Reading the interface of a minibinder against a VOC domain-containing protein

An isoleucine juts from a helix of the target, a VOC domain-containing protein, offering a nonpolar foothold between a glutamine and a pair of aspartates. A 76-residue minibinder is modelled against this site. All structures and effects here are computed: a prediction, not an experiment, decides each outcome.

Target sequence: MIEALHHIQIAMPKGQEDIARDFYCGILGFVEVPKPDVLQGRGGVWFEAGQVRLHLGVEDPFVPAKKAHPGFQVASLDKVVRELRAHDLEVSGGDDLPDLKRVYIADPFGNRIELLELL

Starting binder sequence: SEVERLVEQVIRAIERAGRFDGEALRTMKRVLELAPGLTEEGAEAFVARLRLLAEENGLRNYVDRFARRLRRKIAQ

Backbone model:
Amino acid sequence: MIEALHHIQIAMPKGQEDIARDFYCGILGFVEVPKPDVLQGRGGVWFEAGQVRLHLGVEDPFVPAKKAHPGFQVASLDKVVRELRAHDLEVSGGDDLPDLKRVYIADPFGNRIELLELL
Amino acid sequence: SEVERLVEQVIRAIERAGRFDGEALRTMKRVLELAPGLTEEGAEAFVARLRLLAEENGLRNYVDRFARRLRRKIAQ
Repeated sequence: MIEALHHIQIAMPKGQEDIARDFYCGILGFVEVPKPDVLQGRGGVWFEAGQVRLHLGVEDPFVPAKKAHPGFQVASLDKVVRELRAHDLEVSGGDDLPDLKRVYIADPFGNRIELLELL
Repeated sequence: SEVERLVEQVIRAIERAGRFDGEALRTMKRVLELAPGLTEEGAEAFVARLRLLAEENGLRNYVDRFARRLRRKIAQ
């Protein structure tokens, strides 16, 4: 039936692709990938990092989800948190789990993002 | 002062465009560069105006981060 996660989509406000690029590429280290020609003109932007495929799709009116969020794995949470704080991002702690540690941040639009390291 | 004029330029650019466009974003970056020329009160007034505009544009967290950067630059 279901075999794998192919991609995740989160919402973004209309017309703010440059702000998305500055954050996801400039801070989180994603690279932008082209959208298919058939989707040009809808706004939004597609990113990749390692095996992660992240799509930001325009939602108008835009309201960020309060609970729903992606969880991204990182190699060293301590190093990532230091870099995020150097970019003036607020980093919230989450409850640790037996096999991972994690934090939460928000993107520029208020989307919640979990960052985690496997123990 | 130059930075006070740039502050008004940001607000006018956003109001004219109805969004945080390229001119507004470039000018906000310039305000950060000249931030020591702002008083704490002037900076807080600017941030308050940006927050109102951010509510309509889905950019609350973007402006919150900008405000933290601005305050840090002024405090240096």

That isoleucine is target I19, and binder L25, L59 and Y62 start out resting on it. Binder N61 and Y62 meet target P108, while R65, R68, R69 and R72, farther along helix 4, face the target's acidic stretch from H87 to E90. Mutations are always in the binder. Each mutant is compared with the parent sequence, the best design so far, and its mutations carry forward only if it becomes the new parent.

Would the L59E mutant lose its grip on the target? No, its predicted grip tightens, and it becomes the parent sequence. The loop leucine lay against target Q16, I19 and F109; glutamate still touches I19 and makes a hydrogen bond with Q16 involving the backbone. The binder shifts, bringing helix 2 into new contacts with target D18 and D22 at the cost of some packing by binder N61 and Y62. The gain may owe as much to this repositioning as to the glutamate itself.

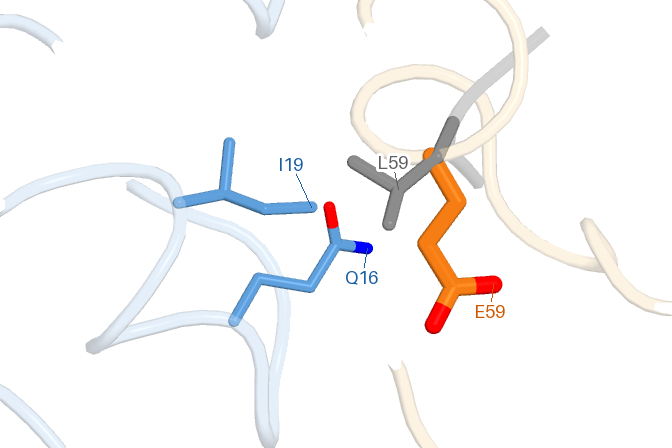
L59E beside target Q16 and I19, with the old binder laid onto the new pose, the old side chain gray, the new one orange and target residues blue. In every panel, a dashed line is a polar contact in that particular model; the discussion ignores those that don't recur across predictions.

Is A45R/E59V bad news for binding? No, predicted binding rises, and both mutations enter the parent sequence. Position 45, in helix 3, has no lasting target contact either way. Valine restores nonpolar packing on target Q16, I19 and F109. Binder R19 also gains a salt bridge to target D18, and binder F20 and N57 gain hydrogen bonds to target Q16, though some other contacts lapse. Location makes valine the likelier cause, but the pair changes together.

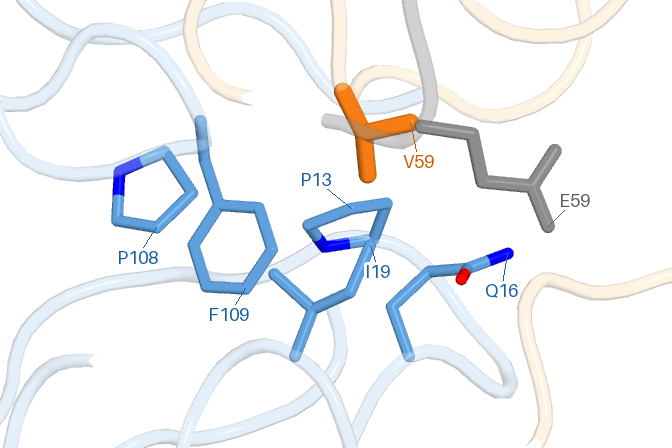
E59V among target P13, Q16, I19, P108 and F109.

Does N57E leave binding unchanged? No, predicted binding falls sharply. At the end of helix 3, both asparagine and glutamate form a hydrogen bond to target Q16, so the contacts do not explain the loss. The added length or negative charge may suit this acidic site poorly.

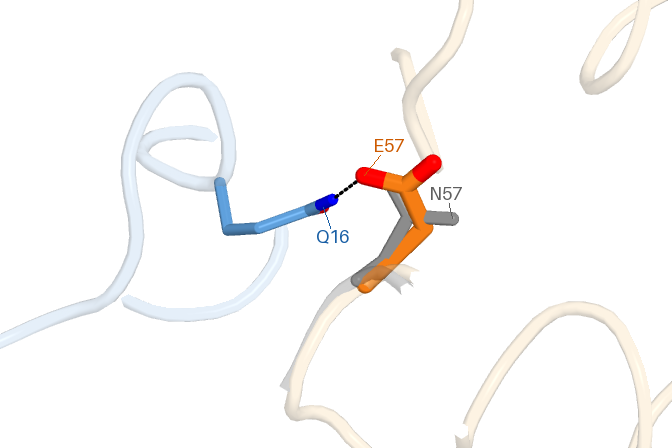
N57E next to target Q16.

Does the binder bind better with F20I/R69K? No, it is predicted to do far worse. In the loop, isoleucine keeps the backbone hydrogen bond to target Q16 and the contact with target I19, while lysine still leans on target D88. Binder R65 gains a salt bridge to target D22, but binder R19 loses its own to target D18. Replacing the ring with a branched side chain may unsettle the loop, although neither mutation is tested alone.

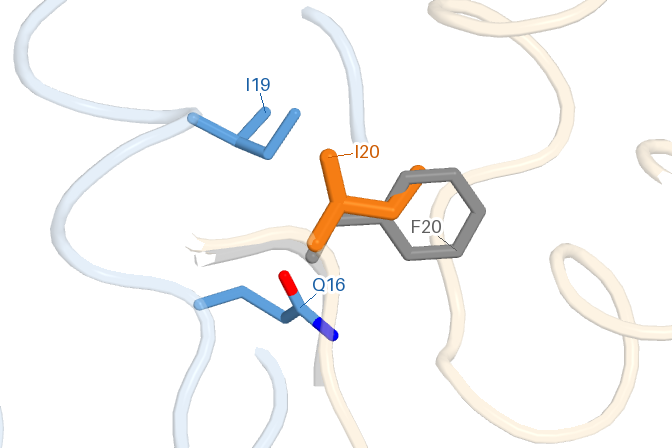
F20I with target Q16 and I19.

Is V59Y/R65L likely to make the binder stickier? No, it is expected to be much less sticky. Tyrosine reaches target F109 and bonds to its backbone, giving up valine's contacts with target Q16 and I19. Arginine had engaged target H87, D88 and L89, whereas leucine settles on target I19, D22, F23 and P108 in a different pose. Extra bulk at 59, the loss of a polar anchor at 65, or both could be responsible.

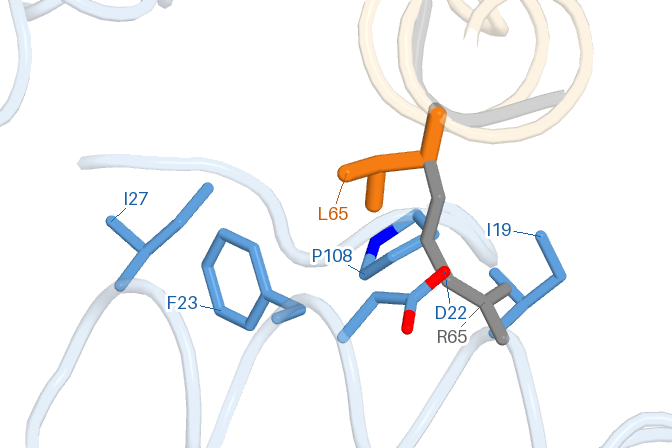
R65L with target I19, D22, F23, I27 and P108, the old binder laid onto the new pose.

Does the L52E mutant bind more tightly than the parent sequence? No, its computed binding is about the same, and the parent stays. Neither side chain at this helix 3 position is in regular contact with the target, which probably explains why a new charge matters so little.

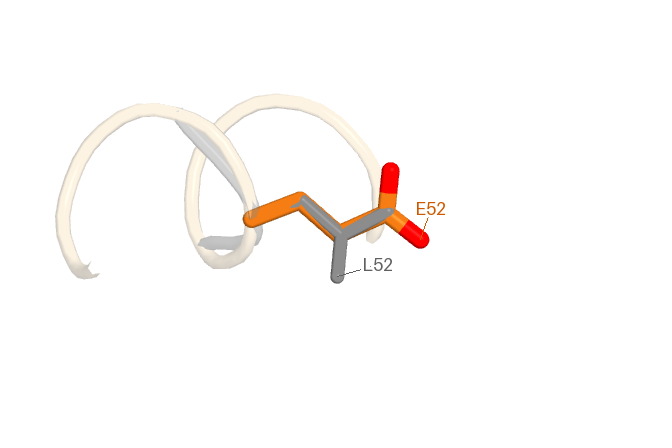
L52E, with no target residue near enough to draw.

Would V59M/Y62L loosen the binder's hold? Yes, the modelled hold weakens greatly. In the parent, V59 covers target Q16, I19 and F109, and Y62 spans target I19 and P108. The mutant cannot be placed reliably, so its contacts are unknown. Both replacements are hydrophobic, which suggests that this patch needs a particular shape as well as nonpolar surface.

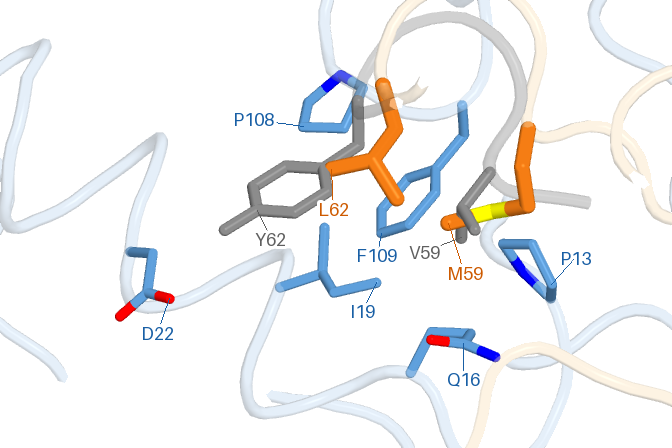
V59M/Y62L with target P13, Q16, I19, D22, P108 and F109.

Does E4A/V59E spell trouble for binding? Yes, predicted binding suffers badly. Position 4, in helix 1, makes no consistent contact before or after. Glutamate at 59 retains only target I19 among valine's partners, and binder R19 and F20 lose their links to target D18, Q16 and I19, despite new bonds from helix 4. Glutamate outdid leucine earlier, but valine appears to support the present arrangement better. An effect of E4A cannot be excluded.

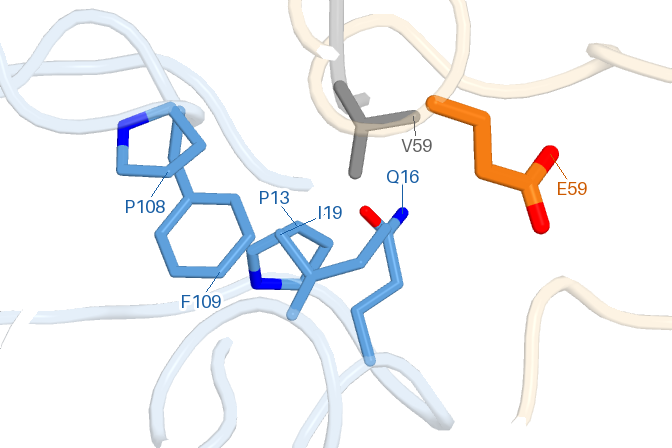
V59E among target P13, Q16, I19, P108 and F109.

Is binding the same after G58F? Yes, it is predicted to be about the same, so glycine stays. The loop glycine only grazes target P13, F62, P108 and F109, while phenylalanine lies against P13 and F62. The added packing may be offset by the loss of glycine's backbone freedom.

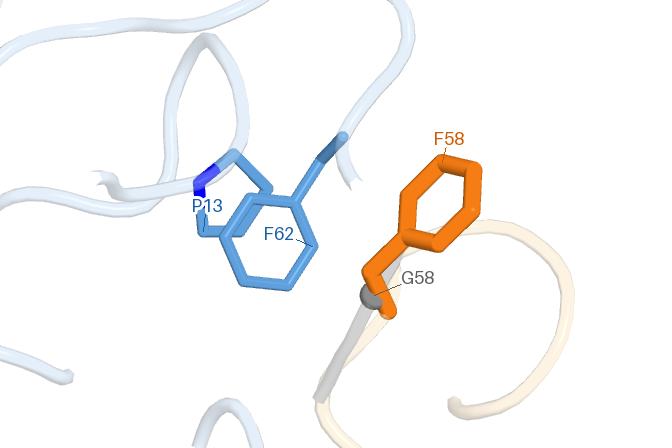
G58F beside target P13 and F62.

Does D21K improve binding? No, the prediction is worse. A lysine near target D18 might seem attractive, but where the loop aspartate brushed D18, lysine merely brushes target G15. Binder R19 loses its salt bridge to target D18, and binder N61 its hydrogen bond to the backbone of target D107. The aspartate may help position the nearby arginine, which a lysine would repel.

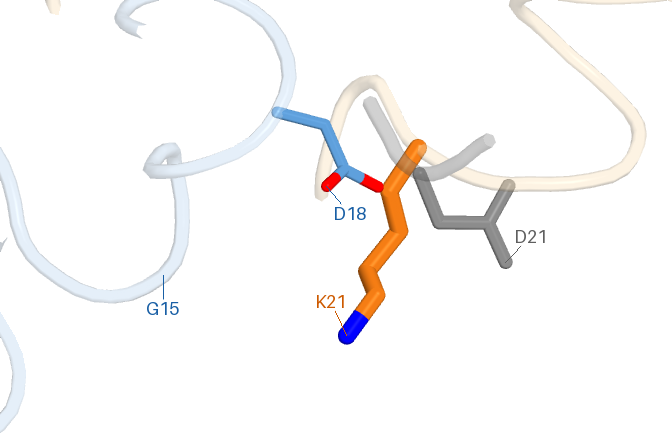
D21K near target G15 and D18.

Should N61Q/Y62K make the binder stick more firmly? No, it is predicted to stick far less well. In the parent, N61 bonds to the backbone of target D107, both residues touch target P108, and Y62 also covers target I19. No dependable pose emerges for the mutant. A longer amide may miss the backbone, and lysine may be a poor substitute for a ring on nonpolar surface, but the effects cannot be separated.

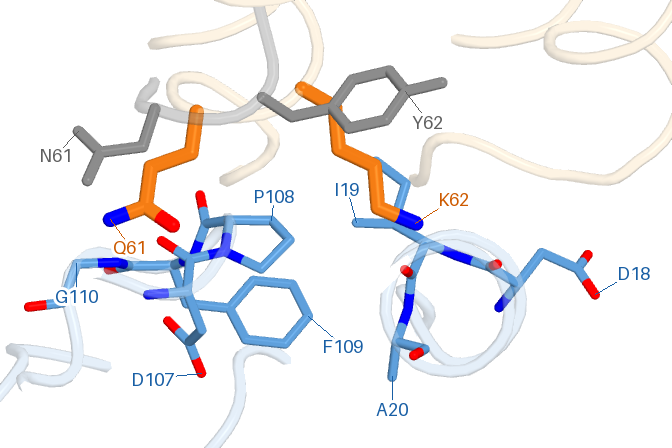
N61Q/Y62K laid onto the earlier design's pose, with target D18, I19, A20, D107, P108, F109 and G110.

Does R19Q/F20V give tighter binding than the parent sequence? No, computed binding is much weaker. Glutamine stays on target G15 and bonds to its backbone, but lacks the charge for arginine's salt bridge with target D18. Valine preserves phenylalanine's contacts with target Q16 and I19, while binder N61 lets go of target D107. The missing charge is a plausible cause, as is the smaller side chain at 20.

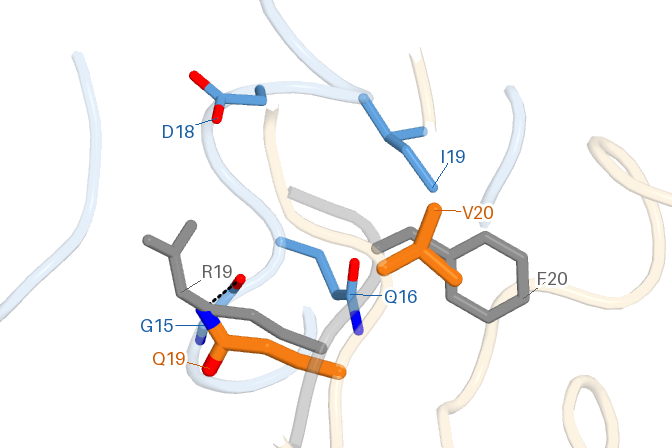
R19Q/F20V with target G15, Q16, D18 and I19.

Would the R19W mutant lose grip? Yes, its predicted grip loosens. Tryptophan still rests on target G15, but the salt bridge to target D18 goes, along with the backbone hydrogen bond from binder F20 to target Q16. This single mutation suggests that bulk cannot replace arginine's charge in this loop.

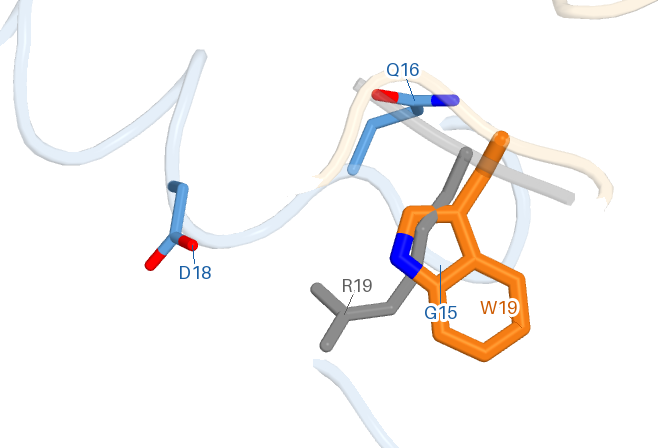
R19W beside target G15, Q16 and D18.

Is R60K bad news for binding? No, the prediction is about neutral, and the parent is retained. Either side chain only skims target P108 from helix 4, and the charge is conserved. A salt bridge appears between binder R65 and target D22 without a clear benefit.

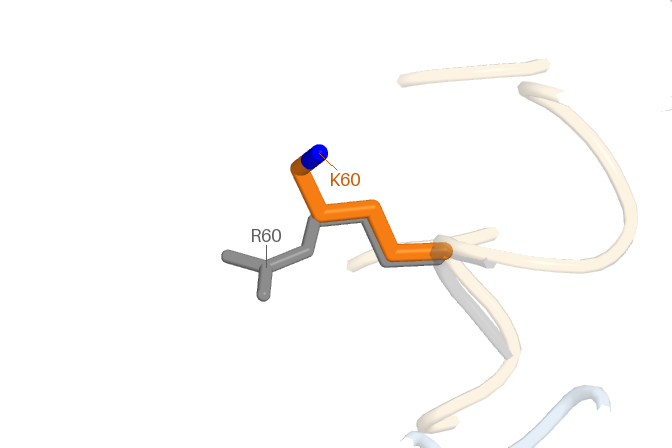
R60K, with no target residue within drawing range.

Does V7A/F66Q leave binding unchanged? No, predicted binding goes up, and this mutant becomes the parent sequence. Neither position, in helices 1 and 4 respectively, holds a target contact before or after. Binder R65 gains the salt bridge to target D22, and binder Y62 stops packing against target P108. That bridge also appears in neutral and weaker mutants, so the contacts do not explain the gain. The binder's helices may settle together differently.

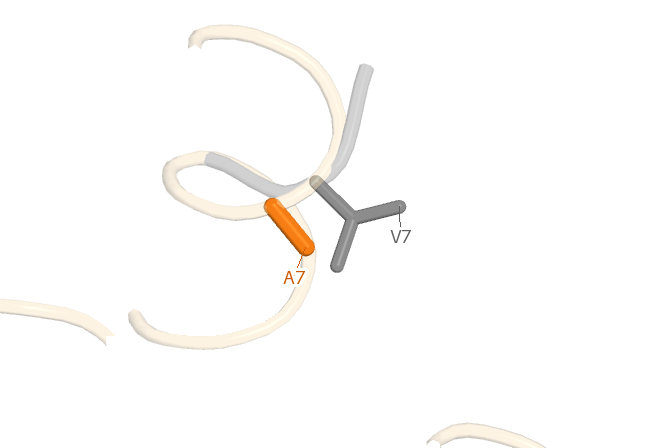
V7A, with no target residue close enough to show.

Does the binder do better with R68E/R69K? No, modelled binding is far worse. Binder R68 had paired with target E90 and bonded to the backbone of target D88; glutamate keeps neither contact. Lysine at 69 still touches target D88 but lacks the salt bridge that arginine makes in this parent. Charge repulsion at 68 is a likely contributor, though R69K has now appeared in two much weaker mutants and may share the blame.

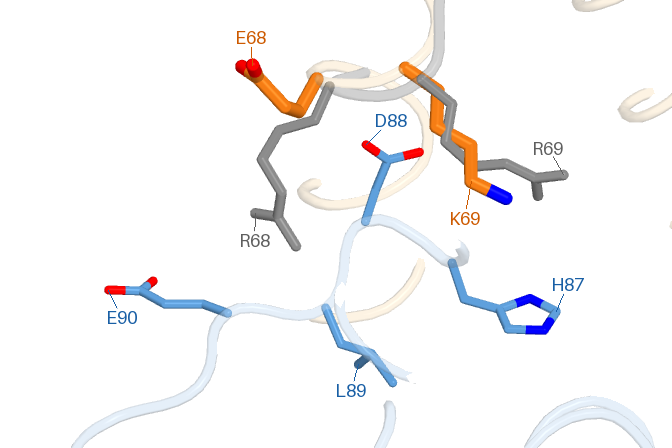
R68E/R69K facing target H87, D88, L89 and E90.

Is G58F/R72Q likely to make the binder stickier? No, little change is expected, and the parent stays. Phenylalanine again meets target P13 and F62, while glutamine gives up the salt bridge to target D88 and scarcely reaches it. Since G58F alone was neutral in the previous parent, the bridge from 72 seems dispensable, although small effects could cancel.

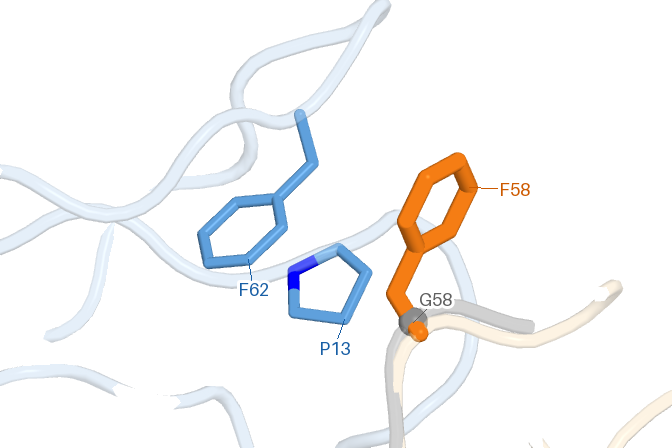
G58F with target P13 and F62.

Does the N57H/V59I mutant bind more tightly than its parent? No, it is predicted to bind less tightly. Histidine loses asparagine's hydrogen bond to target Q16, whereas isoleucine keeps valine's packing partners. Binder Y62 gains contact with target P108, but the bonds from binder R19 to target D18 and from binder N61 to target D107 disappear. The direct loss points toward 57, without clearing the larger side chain at 59.

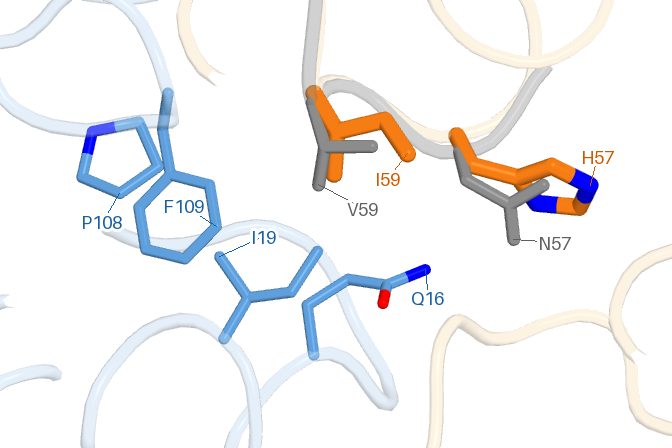
N57H/V59I with target Q16, I19, P108 and F109.

Would R19H/V59D weaken the binder's grip? Yes, the computed grip loosens greatly. Histidine contacts target G15 without replacing the salt bridge to target D18. Aspartate trades valine's packing for a hydrogen bond to target Q16, while binder F20 loses its bond to that glutamine and binder N57 switches to a backbone bond. Binder N61 also releases target D107, although binder Y62 gains target P108. Lost charge pairing and lost nonpolar cover may both contribute.

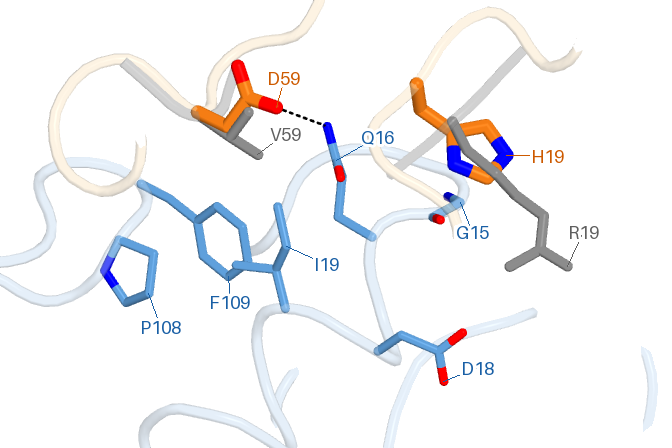
R19H/V59D with target G15, Q16, D18, I19, P108 and F109.

The best design carries V7A/A45R/L59V/F66Q relative to the start. It is predicted to bind far better than the starting binder, and its interface is modelled with confidence.

Final binder sequence: SEVERLAEQVIRAIERAGRFDGEALRTMKRVLELAPGLTEEGAERFVARLRLLAEENGVRNYVDRQARRLRRKIAQ

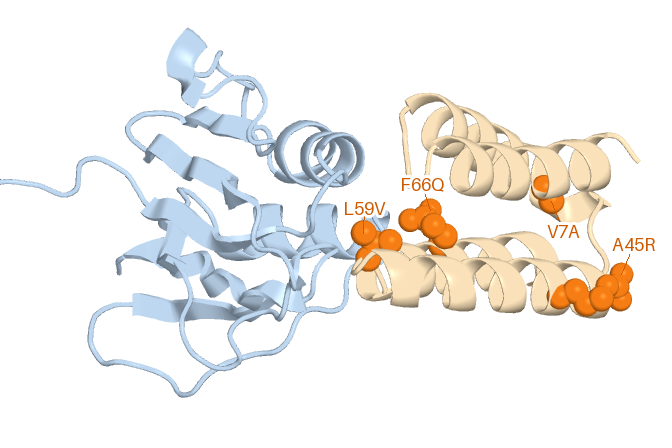
The whole final complex, with the target pale blue, the binder pale orange and the side chains that differ from the start as orange spheres.

The predictions favor a binder that covers target I19 with nonpolar side chains and surrounds that core with hydrogen bonds and positive charge. Binder F20, L25, V59 and Y62 form the core, with compact valine at 59 fitting among target Q16, I19 and F109. Short, neutral amides at binder 57 and 61 bond to target Q16 and the backbone of target D107. Arginine at binder 19 pairs with target D18, and arginines at 65, 68 and 69 serve target D22, D88 and E90. Single mutations support keeping binder R19, D21 and N57; the case for 20, 61, 62, 65, 68 and 69 rests on paired mutations, and that for L25 on contacts alone.

The predictions disfavor removing the charge at binder 19, reversing it at 21 or 68, and placing glutamate at 57. Mutants that give up the rings at 20 or 62, or exchange valine at 59 for something larger or acidic, also fare worse. Binder positions 52, 58, 60 and 72 tolerate the changes tried, and mutations away from the contact surface, such as V7A/F66Q, can still improve predicted binding.